# Mutations in a minibinder against a bacterial RNA 2-O ribose methyltransferase substrate binding domain-containing protein

Target sequence: MNQKTTGFKKTRPDRVRKQYKKQEEFTLYGWNACMSAFKARPESLLRLFFSRAQSAQLKEVKTFCGEKKLPYRQLDQESLNKVASGIHHEGVVMVVRPLLPESVHRLIRGKMSDKGLVVALDGIDNPHNQGAILRTCAFFGVEGLMVPGNGKVSAIPSSAARMAEGGLEQVRVFTSTDLSSSLRDCREQGWFVVGADLNSKETLFNAKIKFPAVVVMGNEQEGLSSRIKQRCDTLVRVPGKGSLQSLNVSVAAGIILAEMDRRRKTPNKN

Starting binder, the initial template: MRERLRRLLERVRELLRRYGGLEVEELFSYAYYGDKAAEMGYKEQARALYRLARSIARSLGLEEVEEVLDEMMEVVERS

Backbone model:
């Protein structure tokens, strides 16, 4: 009597936790994402696809491909849509070796500057929000972005990298297998942990904040989990008028980061 | 300065009215909160938020919005 059965398990066999092979390729699309990667790490380029409209502006990249014997192909719009898996490619797609994230242990063991600033994401799953937050991290020169992961795959999908407009090349990304434990370890190293929370009585502008700091942004709908709130030295909200819905999480992150950046650039007061 | 920034923010709203999407909403939100920071006397925060809005406007190709945000930054600079 073997089996069965049975069907009691509805999930597909390969959806259970399994160890992924190290990712070897990542698709970048959109002008700023592709050109930022090429400028920062040209040796990571594997293949180039482009529209006729972009051909002249890609002369330097095509010359590099020729010299390195890398494939490059002009494609029509429909074919570019397929390679990018979307329409927002702006006539350029680059397949590259991925920027794999570092283990968060490297961040925690390292030296953070006295004015260091890191962002941690607790359950931010929407690629638009991931990309917008990463773009904003790059804009303010945040030292690191902490995300869930194991370091064998890119921390964000291609659509988030597109939205980040080259920010993936400017911000170090660290993976944590357990964000709560990582935040505890950050606090033990003397880092101040700030959580964004809609229900906090403390507003961003009134909160006492120390550096180096980690800003934790919570799930788009549920906010910070209880385990993560327990790790925060303070919880702040972005003040505003709204009967029902607060700001989109990416906007809230931008406002919080602008204030944190202002504070770290102000001469020391204590 | 506050009345000038309010008028400029309304100009941004008007220019954005025919566009939609999350990036447009983000752009306007940063401009709005830039005005709020300016009202509180936080000039550096206001300029940072206006610059963030401007970077979004540039990526969307919205040159008139960029110009208004530049004017808002200049108003804060002079105050």

All structures, and all judgments of whether a mutation helps, harms or preserves binding, are computed rather than measured.

## Candidate 1: p.Glu26Lys

With p.Glu26Lys, the modelled interaction gets weaker. Glu26, in binder helix 2, forms a salt bridge with target Arg135, hydrogen-bonds to His128 and Ser250, and touches Val251. The candidate cannot be placed reliably, but lysine would presumably turn the attraction to Arg135 into repulsion. The template keeps Glu26.

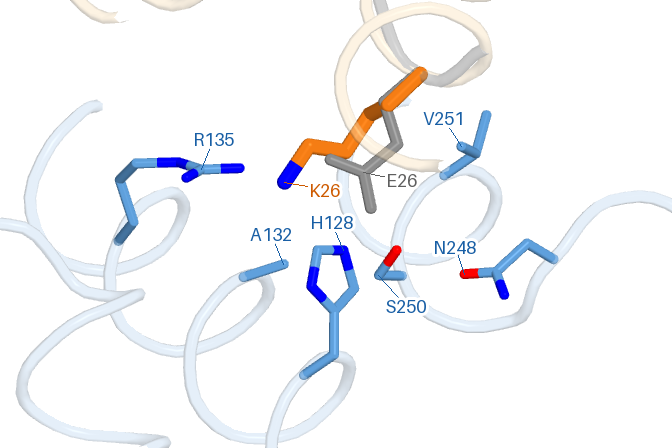
p.Glu26Lys laid onto the template's pose, with the old side chain gray, the new one orange and target residues, including His128, Arg135 and Ser250, blue. Dashes in these pictures mark polar contacts in a single prediction; the description keeps to bonds found in a majority of the models.

## Candidate 2: p.Glu26Gln

p.Glu26Gln comes out behind in the prediction and is dropped. Its binding pose is uncertain. Glutamine resembles glutamate in size and can form hydrogen bonds, but not a salt bridge. Together with the lysine result, this suggests that target Arg135 needs a negatively charged partner.

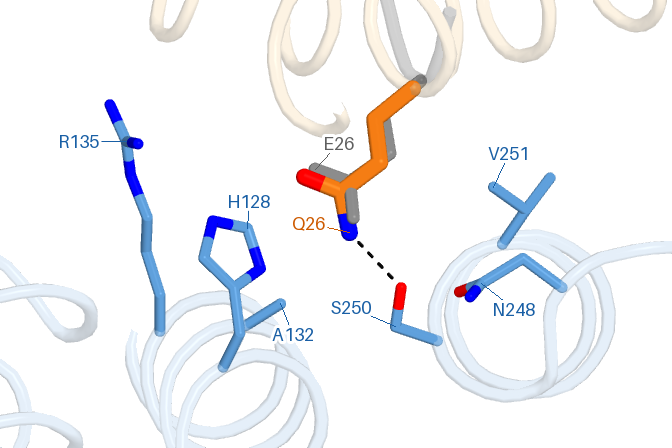
p.Glu26Gln with target His128, Arg135, Ser250 and Val251.

## Candidate 3: p.Glu23Leu + p.Leu49Phe

The modelled interaction gets much weaker with p.Glu23Leu + p.Leu49Phe, so neither is kept. Binder Glu23 lies against target Met163, near the like-charged Glu165, while Leu49 in helix 3 meets target Ile255 and Ala258. Removing the acid might ease repulsion, whereas phenylalanine might crowd the site leucine fills. No dependable pose emerges, and the two effects cannot be separated.

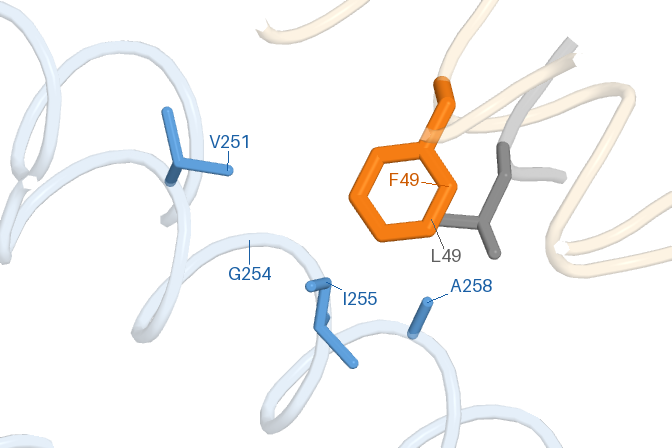
p.Leu49Phe with target Val251, Gly254, Ile255 and Ala258.

## Candidate 4: p.Leu52Arg

p.Leu52Arg falls far behind in the prediction. Leu52, in binder helix 3, rests against the ring of target Phe139. The candidate's placement is unresolved, but a long, charged side chain probably fits this nonpolar surface poorly. Leucine stays.

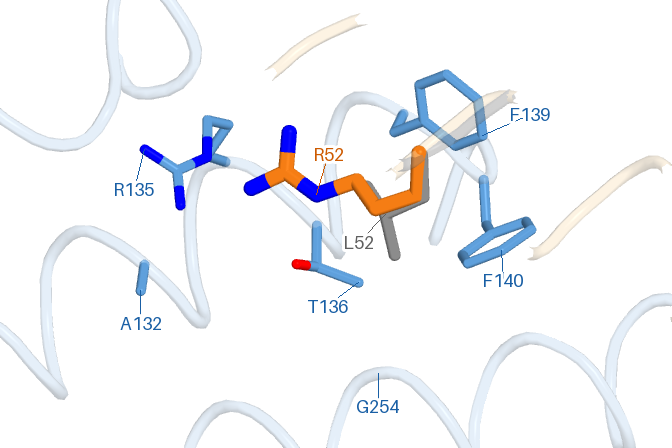
p.Leu52Arg laid onto the template's pose, with target Arg135, Thr136, Phe139 and Phe140.

## Candidate 5: p.Glu23Asp

For p.Glu23Asp, the modelled interaction is weaker, and the template is unchanged. Aspartate preserves the charge near target Glu165 but is one methylene shorter, so it may reach Met163 less well. Without a trustworthy pose, that explanation remains tentative.

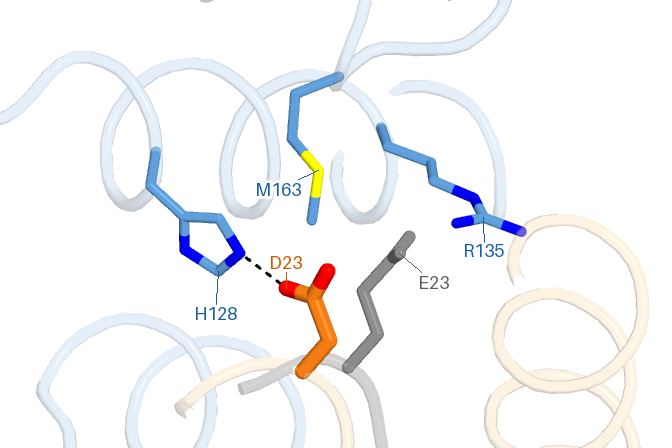
p.Glu23Asp with target His128, Arg135 and Met163.

## Candidate 6: p.Leu49Asn + p.Arg51Leu

The pair p.Leu49Asn + p.Arg51Leu comes out far behind in the prediction and is discarded. In the template, Leu49 covers target Ile255 and Ala258, and Arg51 leans on Phe139. Asparagine brings a polar amide to a hydrophobic patch, and leucine lacks arginine's reach and charge. Either could be responsible, and the candidate has no reliable pose to examine.

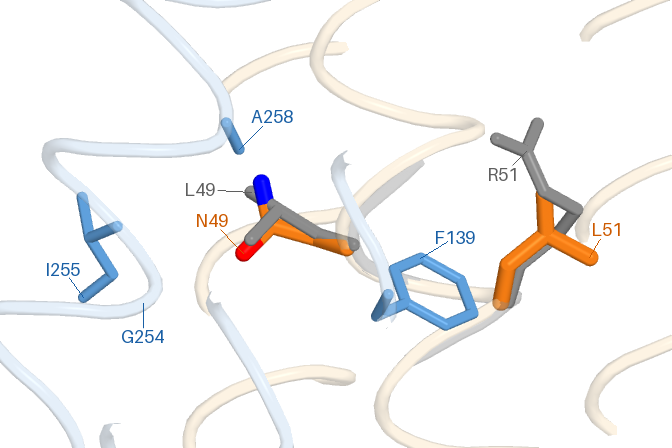
p.Leu49Asn + p.Arg51Leu laid onto the template's pose, with target Phe139, Ile255 and Ala258.

## Candidate 7: p.Gln45Phe

With p.Gln45Phe, the modelled interaction gets much stronger. In binder helix 3, phenylalanine touches the same target residues as glutamine: Phe205, Ala258 and Glu259. The gain therefore probably reflects a hydrophobic side chain suiting this site better than an amide. Binder Leu52 also gains contact with target Phe140. This candidate becomes the template.

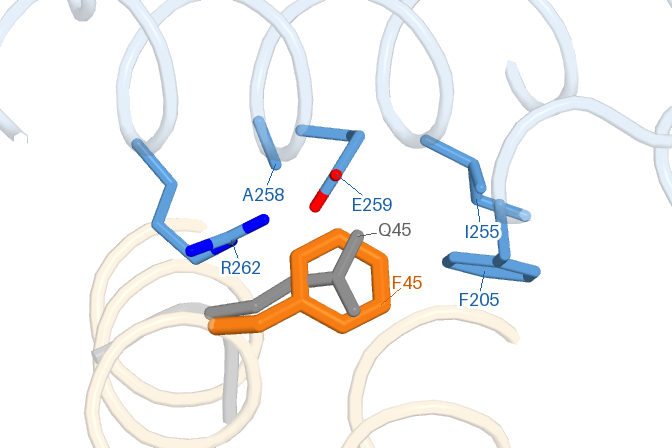
p.Gln45Phe with target Phe205, Ile255, Ala258 and Glu259.

## Candidate 8: p.Leu22Asp + p.Ser29Ala

Combining p.Leu22Asp + p.Ser29Ala makes the modelled interaction much weaker, and both are rejected. These helix 2 positions keep their target partners, His128 and Val251 respectively. Relative to the template, binder Glu26 even gains a hydrogen bond to His128, and Met40 a contact with target Phe205. The contacts thus leave the decline unexplained, though lost hydrophobic surface at position 22 or the missing hydroxyl at 29 could contribute.

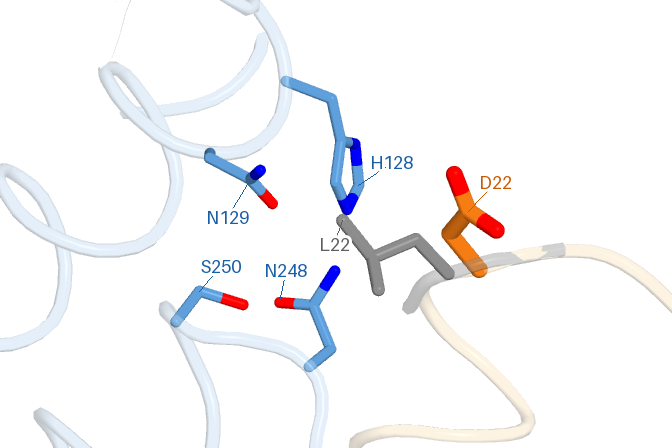
p.Leu22Asp with target His128, Asn129, Asn248 and Ser250.

## Candidate 9: p.Leu22Tyr + p.Tyr42Arg

p.Leu22Tyr + p.Tyr42Arg comes out far ahead in the prediction and becomes the template. Tyr22 retains leucine's contact with target His128 and also reaches Met163. In the loop before binder helix 3, Arg42 lies against target Phe205, whereas tyrosine had no consistent partner.

Nearby, binder Lys43 and Glu44 gain backbone hydrogen bonds with the backbone of the target's terminal Asn270, and Glu44 touches Lys269. A salt bridge between binder Glu23 and target Arg135 is lost. Broader coverage by the tyrosine ring and arginine's affinity for aromatic faces could both favor the modelled complex, but neither mutation can be credited alone.

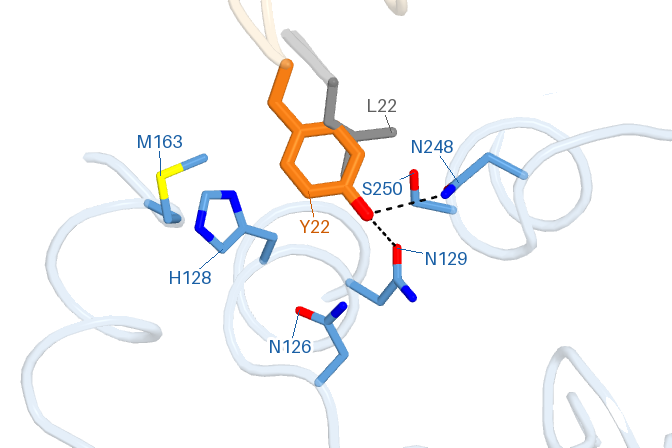
p.Leu22Tyr with target Asn126, His128, Met163 and Ser250.

## Candidate 10: p.Glu25Asn + p.Tyr32Lys

The prediction is essentially unchanged by p.Glu25Asn + p.Tyr32Lys. Neither helix 2 position engages the target consistently before or after, which probably explains the tolerance. Binder Tyr33 picks up target Val238 without evident benefit, and the template stands.

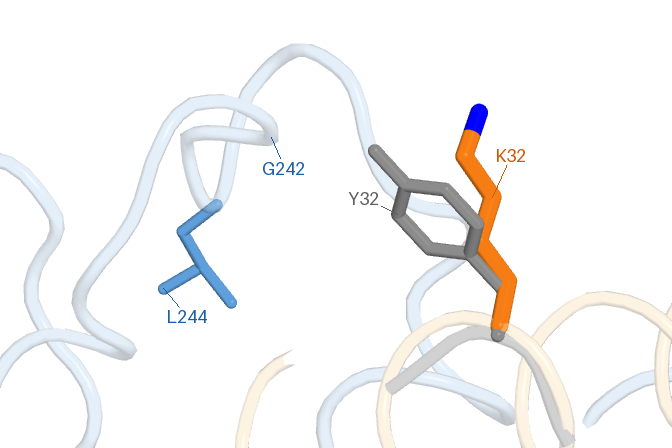
p.Tyr32Lys with target Gly242 and Leu244.

## Candidate 11: p.Leu52Met

With p.Leu52Met, the modelled interaction gets much weaker, so leucine is retained. Methionine keeps leucine's contacts with target Thr136, Phe139 and Phe140 and adds Gly254. Binder Tyr22 gains contact with target Asn248 and a hydrogen bond to Ser250. However, binder Lys43 and Phe45 lose their backbone hydrogen bonds to target Asn270, and Glu44 leaves Lys269. As with arginine, a longer, more flexible side chain may seat helix 3 less well than compact leucine does.

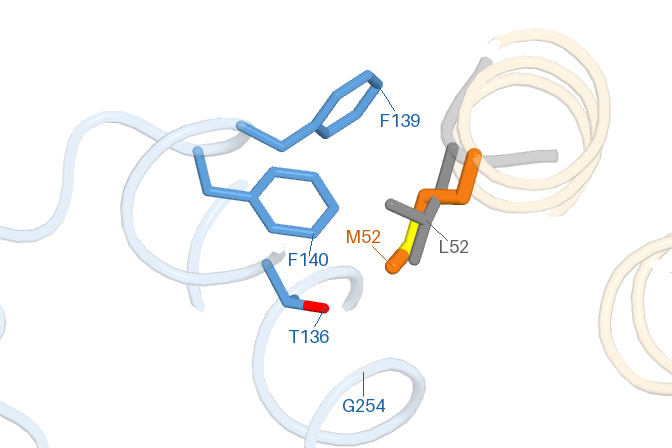
p.Leu52Met with target Thr136, Phe139, Phe140 and Gly254.

## Candidate 12: p.Lys43Pro + p.Ser55Glu

The prediction puts p.Lys43Pro + p.Ser55Glu far behind, and neither is carried forward. Proline, at the start of binder helix 3, loses lysine's backbone hydrogen bond to target Asn270. Neighboring Glu44 detaches from Lys269 and Asn270, although binder Met40 gains target Phe205. Glu55 touches target Phe139 as serine did, but brings a charge to the ring. Proline's constrained backbone, the new acid, or both may be responsible.

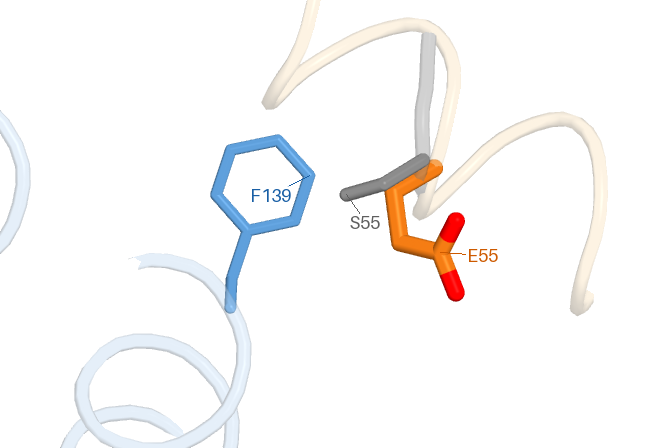
p.Ser55Glu with target Phe139.

## Candidate 13: p.Lys36Val

p.Lys36Val leaves the modelled interaction about level. Neither side chain at this helix 2 position has a lasting target partner. Binder Tyr22 gains target Asn248 and Ser250, and Met40 gains Phe205, with no apparent advantage. The template keeps lysine.

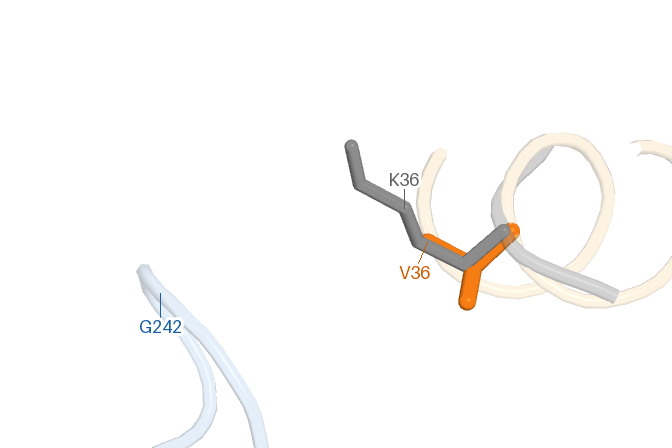
p.Lys36Val with target Gly242.

## Candidate 14: p.Glu66Val

Predicted binding holds steady with p.Glu66Val, which is not adopted. This position in binder helix 4 lies away from the target, so exchanging an acid for a nonpolar residue presumably matters little to the interface.

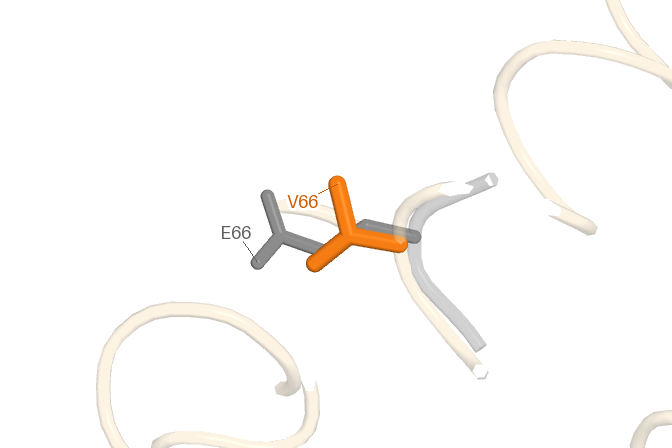
p.Glu66Val, with no target residue close enough to be drawn.

## Candidate 15: p.Phe45Leu

p.Phe45Leu comes out roughly even in the prediction, and phenylalanine stays. Leucine still meets target Phe205, Ala258 and Glu259, but gives up Ile255 and the backbone hydrogen bond to Asn270. Binder Ala48 also loses contact with Ala258. These particular contacts seem dispensable, and the site appears to need hydrophobic bulk rather than an aromatic ring specifically.

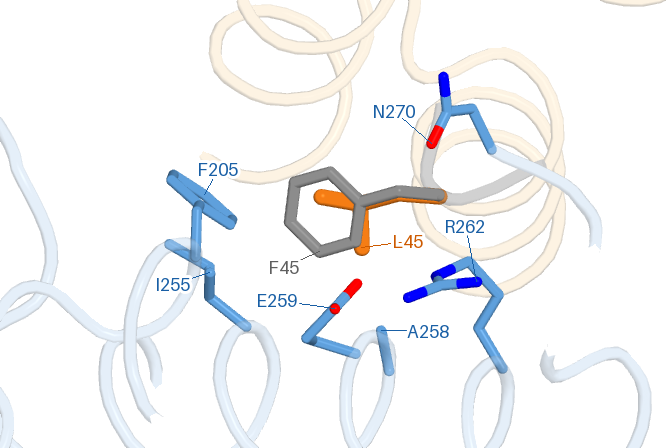
p.Phe45Leu with target Phe205, Ile255, Ala258, Glu259 and Asn270.

## Final design: p.Leu22Tyr + p.Tyr42Arg + p.Gln45Phe

The best design is candidate 9, which comes out far ahead of the starting binder in the prediction and has a confidently modelled interface.

Final sequence: MRERLRRLLERVRELLRRYGGYEVEELFSYAYYGDKAAEMGRKEFARALYRLARSIARSLGLEEVEEVLDEMMEVVERS

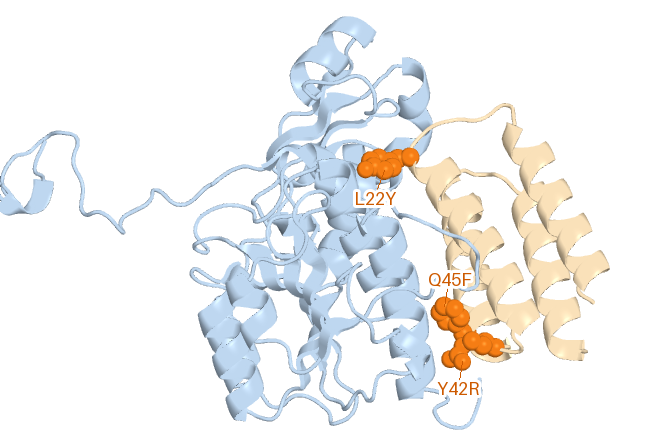
The whole final complex, with the target pale blue, the binder pale orange and the side chains of p.Leu22Tyr, p.Tyr42Arg and p.Gln45Phe as orange spheres.

## What the predictions favor

On binder helix 2, the predictions favor glutamate at 26, paired with target Arg135 and Ser250, and glutamate over aspartate at 23, beside Met163. Binder Tyr30 and Tyr33 also line the interface, against target Val251 and Leu247 respectively, but their importance is untested.

On helix 3, they favor phenylalanine or leucine at 45, against target Phe205 and Ala258, and leucine specifically at 52, against Thr136, Phe139 and Phe140. Tyr22 by target His128 and Met163 and Arg42 by Phe205 are favored as a pair. Keeping binder Ser29, Lys43, Leu49, Arg51 and Ser55 is prudent, though the evidence comes only from combined mutations. Positions 25, 32, 36 and 66 appear tolerant.

The predictions argue against neutralizing or reversing the charge at 26, shortening the acid at 23, placing glutamine at 45, or putting a longer side chain at 52, even one that adds contacts.